The surface covered by this 70-residue minibinder was a mostly helical face, bordered by loops, of an R3H domain-containing protein from Acidobacteriota. All structures and outcomes here were computed by a structural model and remain unverified predictions.

Target sequence: MRKASLSLDQVPEAVGRWCSHLGLQVTTATVPSGDEELFPNRIVIDGPDAHWLAANKGMALDALQFLVHEAQGEREEHRQAYLDVQSFRLFRMKEIVAMAQFAAEKARSLGSYTFASLSPRERRWVHLVLAREPGFTTESEGTGTFKALKVSRV

Starting binder: DEEEEEELEALLEAALESDDEDPEENIRKALKIILKSFKKLPRKHKKELIRSFMAGPTEEEIERFLEEVR

Structure prediction before any mutation:
């Protein structure tokens, strides 16, 4: 038996309900990131208990985001909802963008630059930033969720 | 901890491989990560969360899943 698909505009209320089941007092709202390619349909979880979802490198938040995507049944990233706690991931996105621009400059001058440990989301952000101009390749190295990412000049 | 990181890695890699014809296993992995993150959650609330994501689980299936999570 298949669950009904969760539409994008229903996501904030659904996430709030699921957080209530976790005993968390939170609010949810759609708050655009300012870069919809990197961070589309941003859903902000705030309130006195929201920080618990960000604990342990955000593992519970990532699992919850996976469940949101499953409930949506949507495969196109620009139509999927992406979760944030307060502005933690937004600030990290801005940091990663700046670091990717630095990595591009280093790859141009030195041939390559390697990030030591990035989450899958962070590696995707670097890739997307660098794909905005030609002349770079990226390659994940290592095992586990947090992998190295090598940026190379082509 | 290491076990939880391995479960998250498997979950995210399965999502990248797409088109898992049995998405219920991946939903179970995500629920395990969440439930282990909130171990003190009352059993009633754990069951409500499971019912929100699993497709029509029987009470026996819910109880078996909770035992697997410990």

Every swap was made in the binder, and each mutant was compared with the reference, the best design up to that point.

The first mutant was Glu21Gln + Pro23Met + Leu41Val + Phe53Tyr. Glu21 had no steady contact, Pro23 grazed target Arg2 and Glu70, Leu41 met target Leu22, and Phe53 lay against target Trp18 and Leu67. The predicted call was much weaker binding. Met23 reached target Glu70, while Val41 and Tyr53 kept the old partners, so the contacts did not explain the drop.

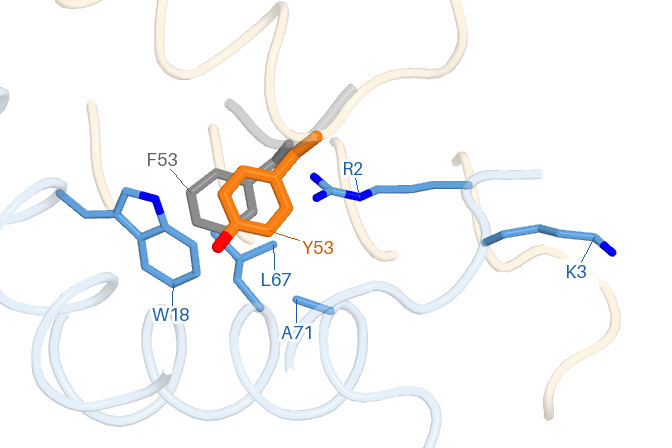
Phe53Tyr near target Trp18 and Leu67, with the old side chain gray, the new one orange and target residues blue. Only one of the repeated predictions is pictured each time, with dashes for its possible hydrogen bonds; the description keeps to bonds found in a majority of the models.

Next came Glu5Met + Ser37Leu + Glu48Lys + Leu49Met. Glu5 touched target Met59, Ser37 brushed target Ala60, and Glu48 and Leu49 rested on target His21. With these swaps, the modelled result was improved binding, and the mutant became the reference. Met5 added target Asn56, Leu37 covered target Met59 and Ala60, Lys48 kept His21, and Met49 extended to target Trp18 and Leu22. Broader hydrophobic coverage probably helped, though no swap could be credited alone.

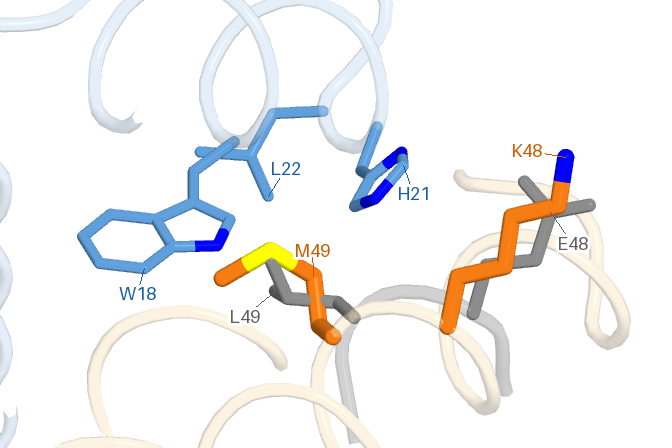
Leu49Met and Glu48Lys beside target Trp18, His21 and Leu22.

Pro57Ile changed a loop residue with no steady target contact. Following this swap, the binder was expected to hold far less tightly. No reliable bound arrangement emerged; the loop may have needed proline's rigidity in this particular sequence.

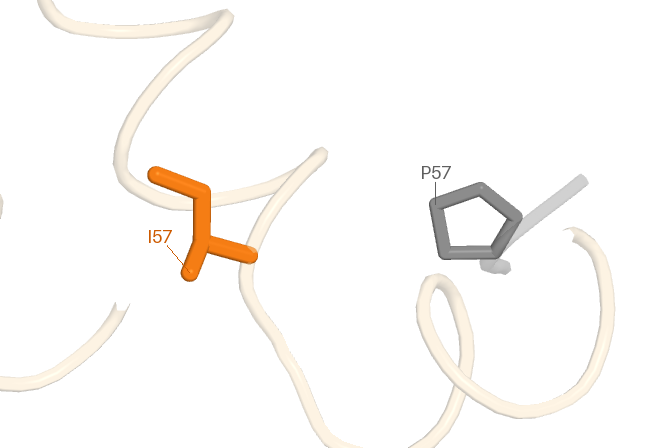
Pro57Ile overlaid on the reference pose, with no target residue close enough to draw.

In Leu16Ile + Asn26Phe + Ala30Arg + Ile33Leu, Leu16 had skimmed target Phe66, Asn26 had leaned on it, Ala30 had faced target Phe66 and Leu67, and Ile33 had met target Met59 and Ala63. Relative to the reference, predicted association weakened sharply. The model could not place the binder confidently. A long, charged arginine in alanine's hydrophobic niche was one plausible cause.

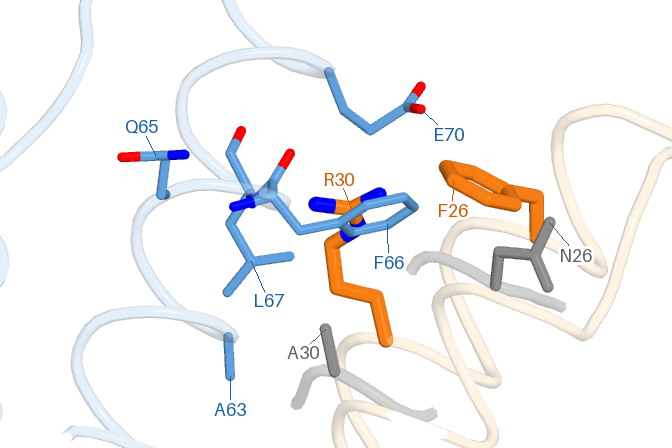
Ala30Arg and Asn26Phe overlaid on the reference pose near target Phe66, Leu67 and Glu70.

Ala30Met + Leu37Phe + Met49Ser + Phe53Ile altered residues that together covered target Phe66, Leu67, Met59, Ala60, Trp18, His21 and Leu22. The short version was a prediction of far worse binding. Placement was again uncertain. Extra bulk at binder positions 30 and 37 may have crowded the interface, while serine offered little hydrophobic surface.

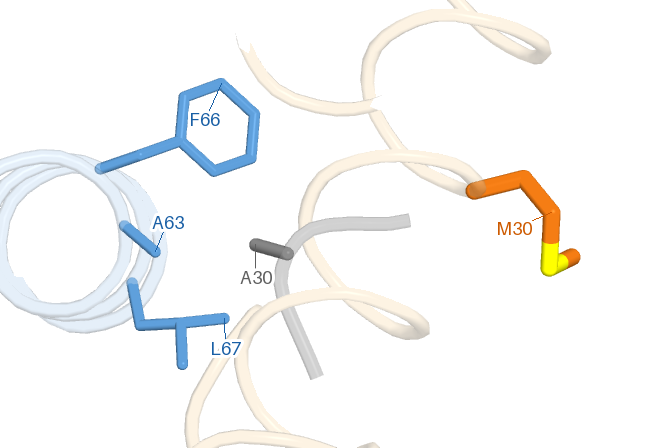
Ala30Met overlaid on the reference pose near target Ala63, Phe66 and Leu67.

Phe53Val shrank the side chain lying on target Trp18 and Leu67. The predicted call was enhanced binding, making this the reference. Val53 kept both partners, binder Asn26 gained a hydrogen bond to target Glu70, and binder Leu12 reached target Ala63, although binder Glu13 lost contacts with the target's Gly144–Thr145 loop. The smaller side chain may have let the helices settle more snugly.

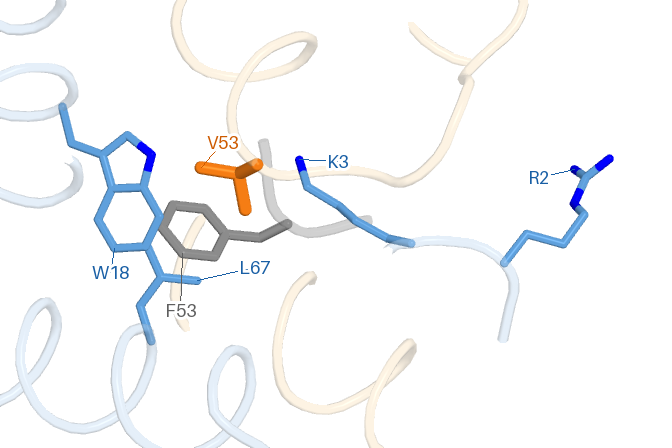
Phe53Val beside target Trp18 and Leu67.

In Ile33Val + Ala55Pro + Pro57Ile, Ile33 had only grazed target Ala63, Ala55 had touched target Lys3, and Pro57 had no steady partner. The computed result was improved binding, and these swaps entered the reference. Val33 met target Met59, Pro55 lay on target Lys3 and Ala4, and Ile57 brushed target Arg2. Binder Glu24 gained contact with target Met1 and a hydrogen bond to the Arg2 backbone, while binder Asn26 lost target Glu70. A better grip on the target's N-terminus probably contributed. Pro57Ile had fared badly alone, so context mattered; perhaps Pro55 now stiffened the loop.

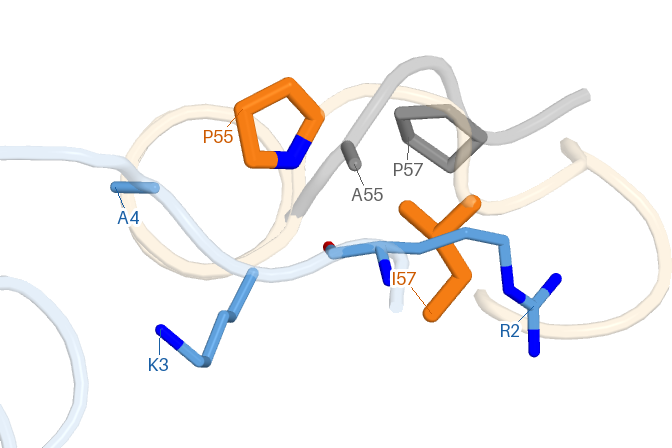
Ala55Pro and Pro57Ile beside target Arg2, Lys3 and Ala4.

Met49Leu restored the starting residue where methionine touched target Trp18, His21 and Leu22. Afterwards, the binder was expected to hold about as tightly, and Met49 stayed. Leucine reached the same partners, suggesting that either hydrophobic side chain fitted.

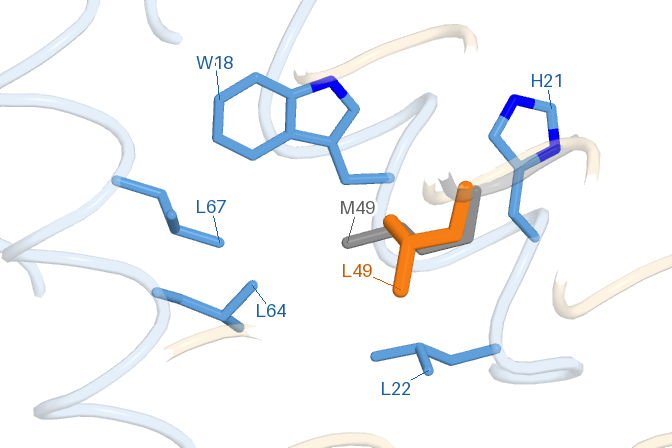
Met49Leu beside target Trp18, His21 and Leu22.

Glu24Asp + Phe38Leu + Met54Glu replaced a glutamate that touched target Met1 and made a salt bridge and a hydrogen bond with target Arg2. Phe38 had covered target Leu22 and Leu24, and Met54 had skimmed target Arg2 and Lys3. Against the reference, modelled association was much weaker. Asp24 merely grazed its old partners, Leu38 traded target Leu24 for Trp52, and Glu54 found no steady contact. Binder Val53 also lost a backbone hydrogen bond to target Ala4. Aspartate was perhaps too short to secure the N-terminus.

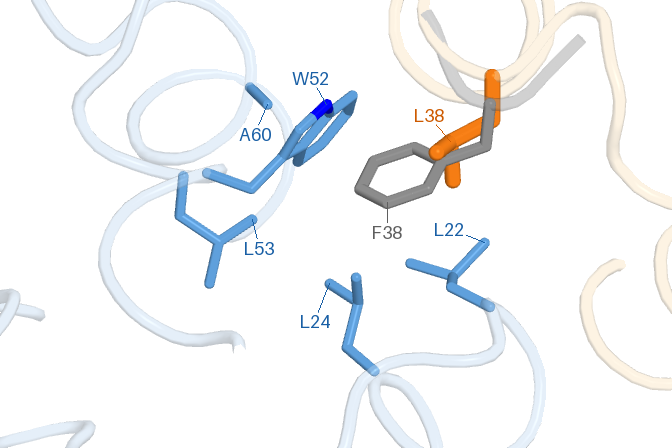
Phe38Leu among target Leu22, Leu24, Trp52 and Leu53.

Met54Leu changed only the residue skimming target Arg2 and Lys3. In short, predicted binding was about unchanged, and the reference stood. Leu54 rested on target Lys3 and binder Gly56 gained a backbone hydrogen bond to target Arg2, but binder Glu24 lost its own to that backbone. These shifts seemed to cancel.

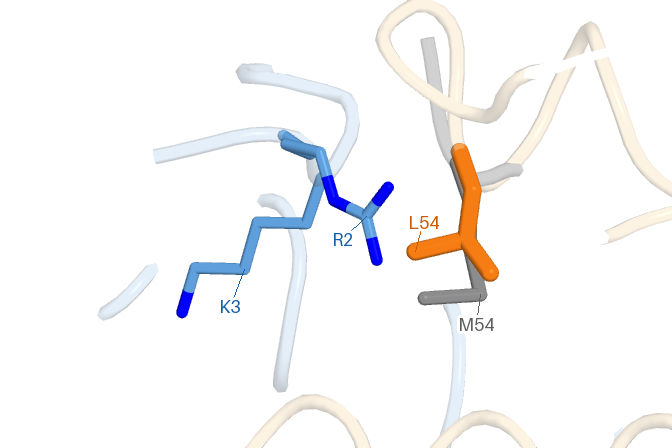
Met54Leu beside target Arg2 and Lys3.

Glu17Asp shortened a side chain with no steady target contact. The predicted call was essentially no change, so Glu17 stayed. Asp17 also found no partner, which probably made the length unimportant.

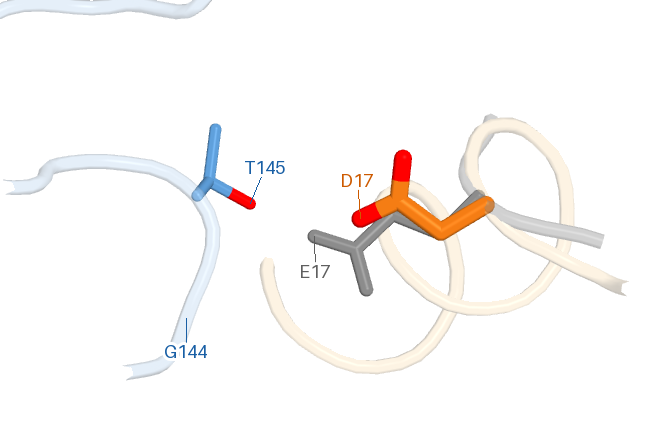
Glu17Asp with target Gly144 and Thr145.

In Leu8Phe + Ala15Leu + Ile27Gln + Leu35Ile, Leu8 had brushed target Met59, Ala15 had touched target Phe66, Ile27 had spanned target Lys3, Leu67 and Glu70, and Leu35 had no steady contact. The modelled result was a large loss of binding. Phe8 and Leu15 engaged the old partners, but Gln27 made only glancing contacts, and binder Pro23 and Glu24 left target Met1. Polar glutamine may have suited target Leu67 poorly.

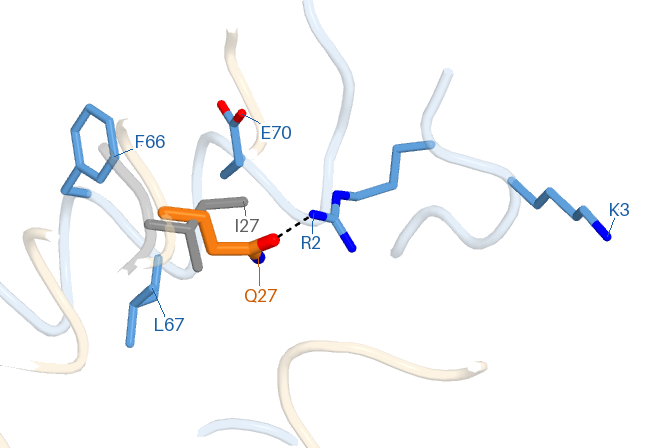
Ile27Gln near target Lys3, Leu67 and Glu70.

Ala30Leu + Val33Ala + Gly56Ala changed residues that respectively touched target Phe66 and Leu67, touched target Met59, and grazed target Arg2. Following these swaps, the binder was expected to hold far less tightly. Leu30 kept its partners, neither new alanine made steady contact, and binder Glu24 lost its salt bridge and hydrogen bond to target Arg2. Added bulk at position 30 may have shifted the binder, or the loop may have needed glycine's flexibility.

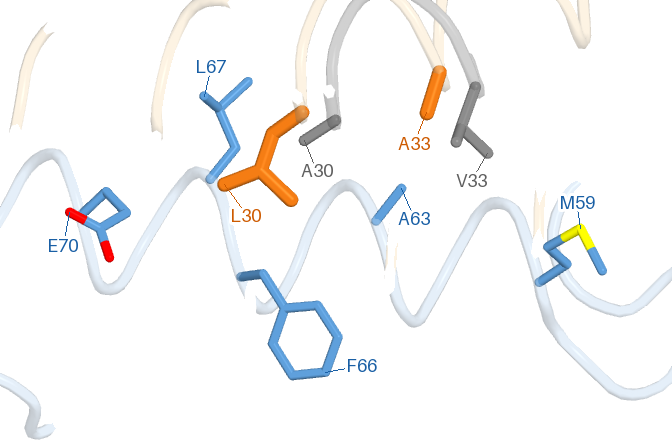
Ala30Leu and Val33Ala near target Met59, Ala63, Phe66 and Leu67.

In Glu9Arg + Leu12Glu + Ala15Gly + Met54Leu, Glu9 had brushed target Met59 and Phe146, Leu12 had met target Ala63, Ala15 had met target Phe66, and Met54 had skimmed target Arg2 and Lys3. Relative to the reference, predicted association weakened. Arg9 reached target Thr145 and Phe146, and Leu54 reached target Lys3. Glu12 formed a salt bridge with target Arg121 but sat near the like-charged target Asp62, and Gly15 lost Phe66. Since Met54Leu alone was neutral, the first helix's swaps were the likelier cause.

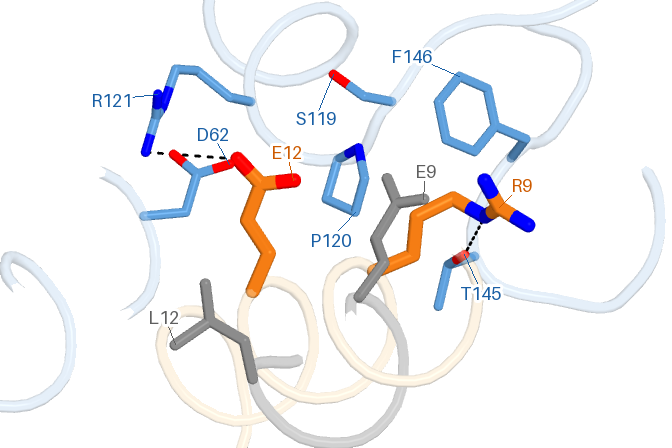
Leu12Glu and Glu9Arg near target Asp62, Arg121, Thr145 and Phe146, with the old binder overlaid on the new pose.

Glu9Val + Ile27Leu + Leu41Gly + Met54Asp altered Ile27's contacts with target Lys3, Leu67 and Glu70, Leu41's with target Leu22, and the light touches of Glu9 and Met54. The short version was far worse predicted binding. No dependable pose appeared, leaving the cause open, though glycine removed a hydrophobic side chain outright.

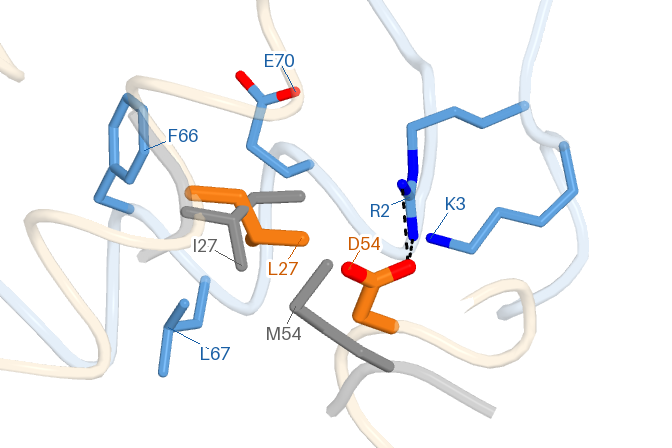
Ile27Leu and Met54Asp near target Arg2, Lys3, Leu67 and Glu70.

In Met5Ala + Glu9Asp + Val53Pro, Met5 had grazed target Asn56 and Met59, and Glu9 target Met59 and Phe146. Val53 had lain on target Trp18 and Leu67 and hydrogen-bonded, backbone to backbone, with target Ala4. The predicted call was greatly reduced binding. The model found no convincing placement. Proline lacks a backbone NH and may have distorted the third helix.

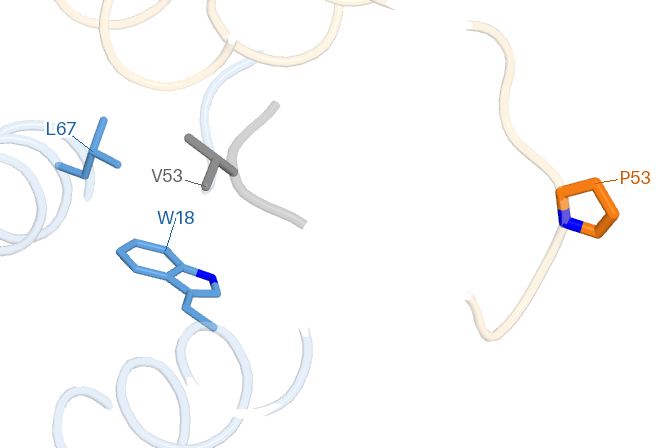
Val53Pro overlaid on the reference pose beside target Trp18 and Leu67.

The best design carried Glu5Met + Ile33Val + Ser37Leu + Glu48Lys + Leu49Met + Phe53Val + Ala55Pro + Pro57Ile. It had a confidently modelled interface and was predicted to bind far better than the start.

Final binder: DEEEMEELEALLEAALESDDEDPEENIRKALKVILKLFKKLPRKHKKKMIRSVMPGITEEEIERFLEEVR

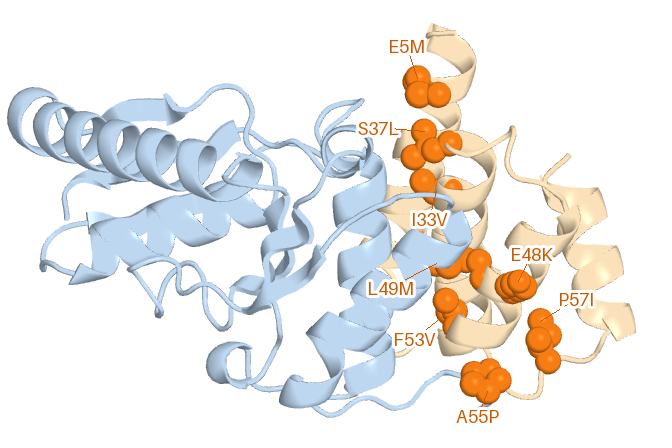
The final complex, with the target pale blue, the binder pale orange and side chains that differ from the start as orange spheres.

The predictions favored well-fitted hydrophobic coverage. Binder Ile27 and Ala30 sat on the target's Phe66–Leu67 patch; Val33, Ile34 and Leu37 covered target Met59, Ala60, Ala63 and Leu64; and Phe38 and Leu41 met target Leu22. Around target Trp18, position 49 accepted methionine or leucine, and position 53 did better with valine than phenylalanine, the only gain traced to a single swap. At the target's N-terminus, the favored design paired binder Glu24 with Arg2 and laid Pro55 against Lys3 and Ala4.

The predictions disfavored Pro57Ile alone in an earlier reference. More tentatively, because these swaps came in groups, they argued against enlarging binder Ala30, shortening Glu24, placing polar residues at positions 12, 27 or 49, or putting proline at 53.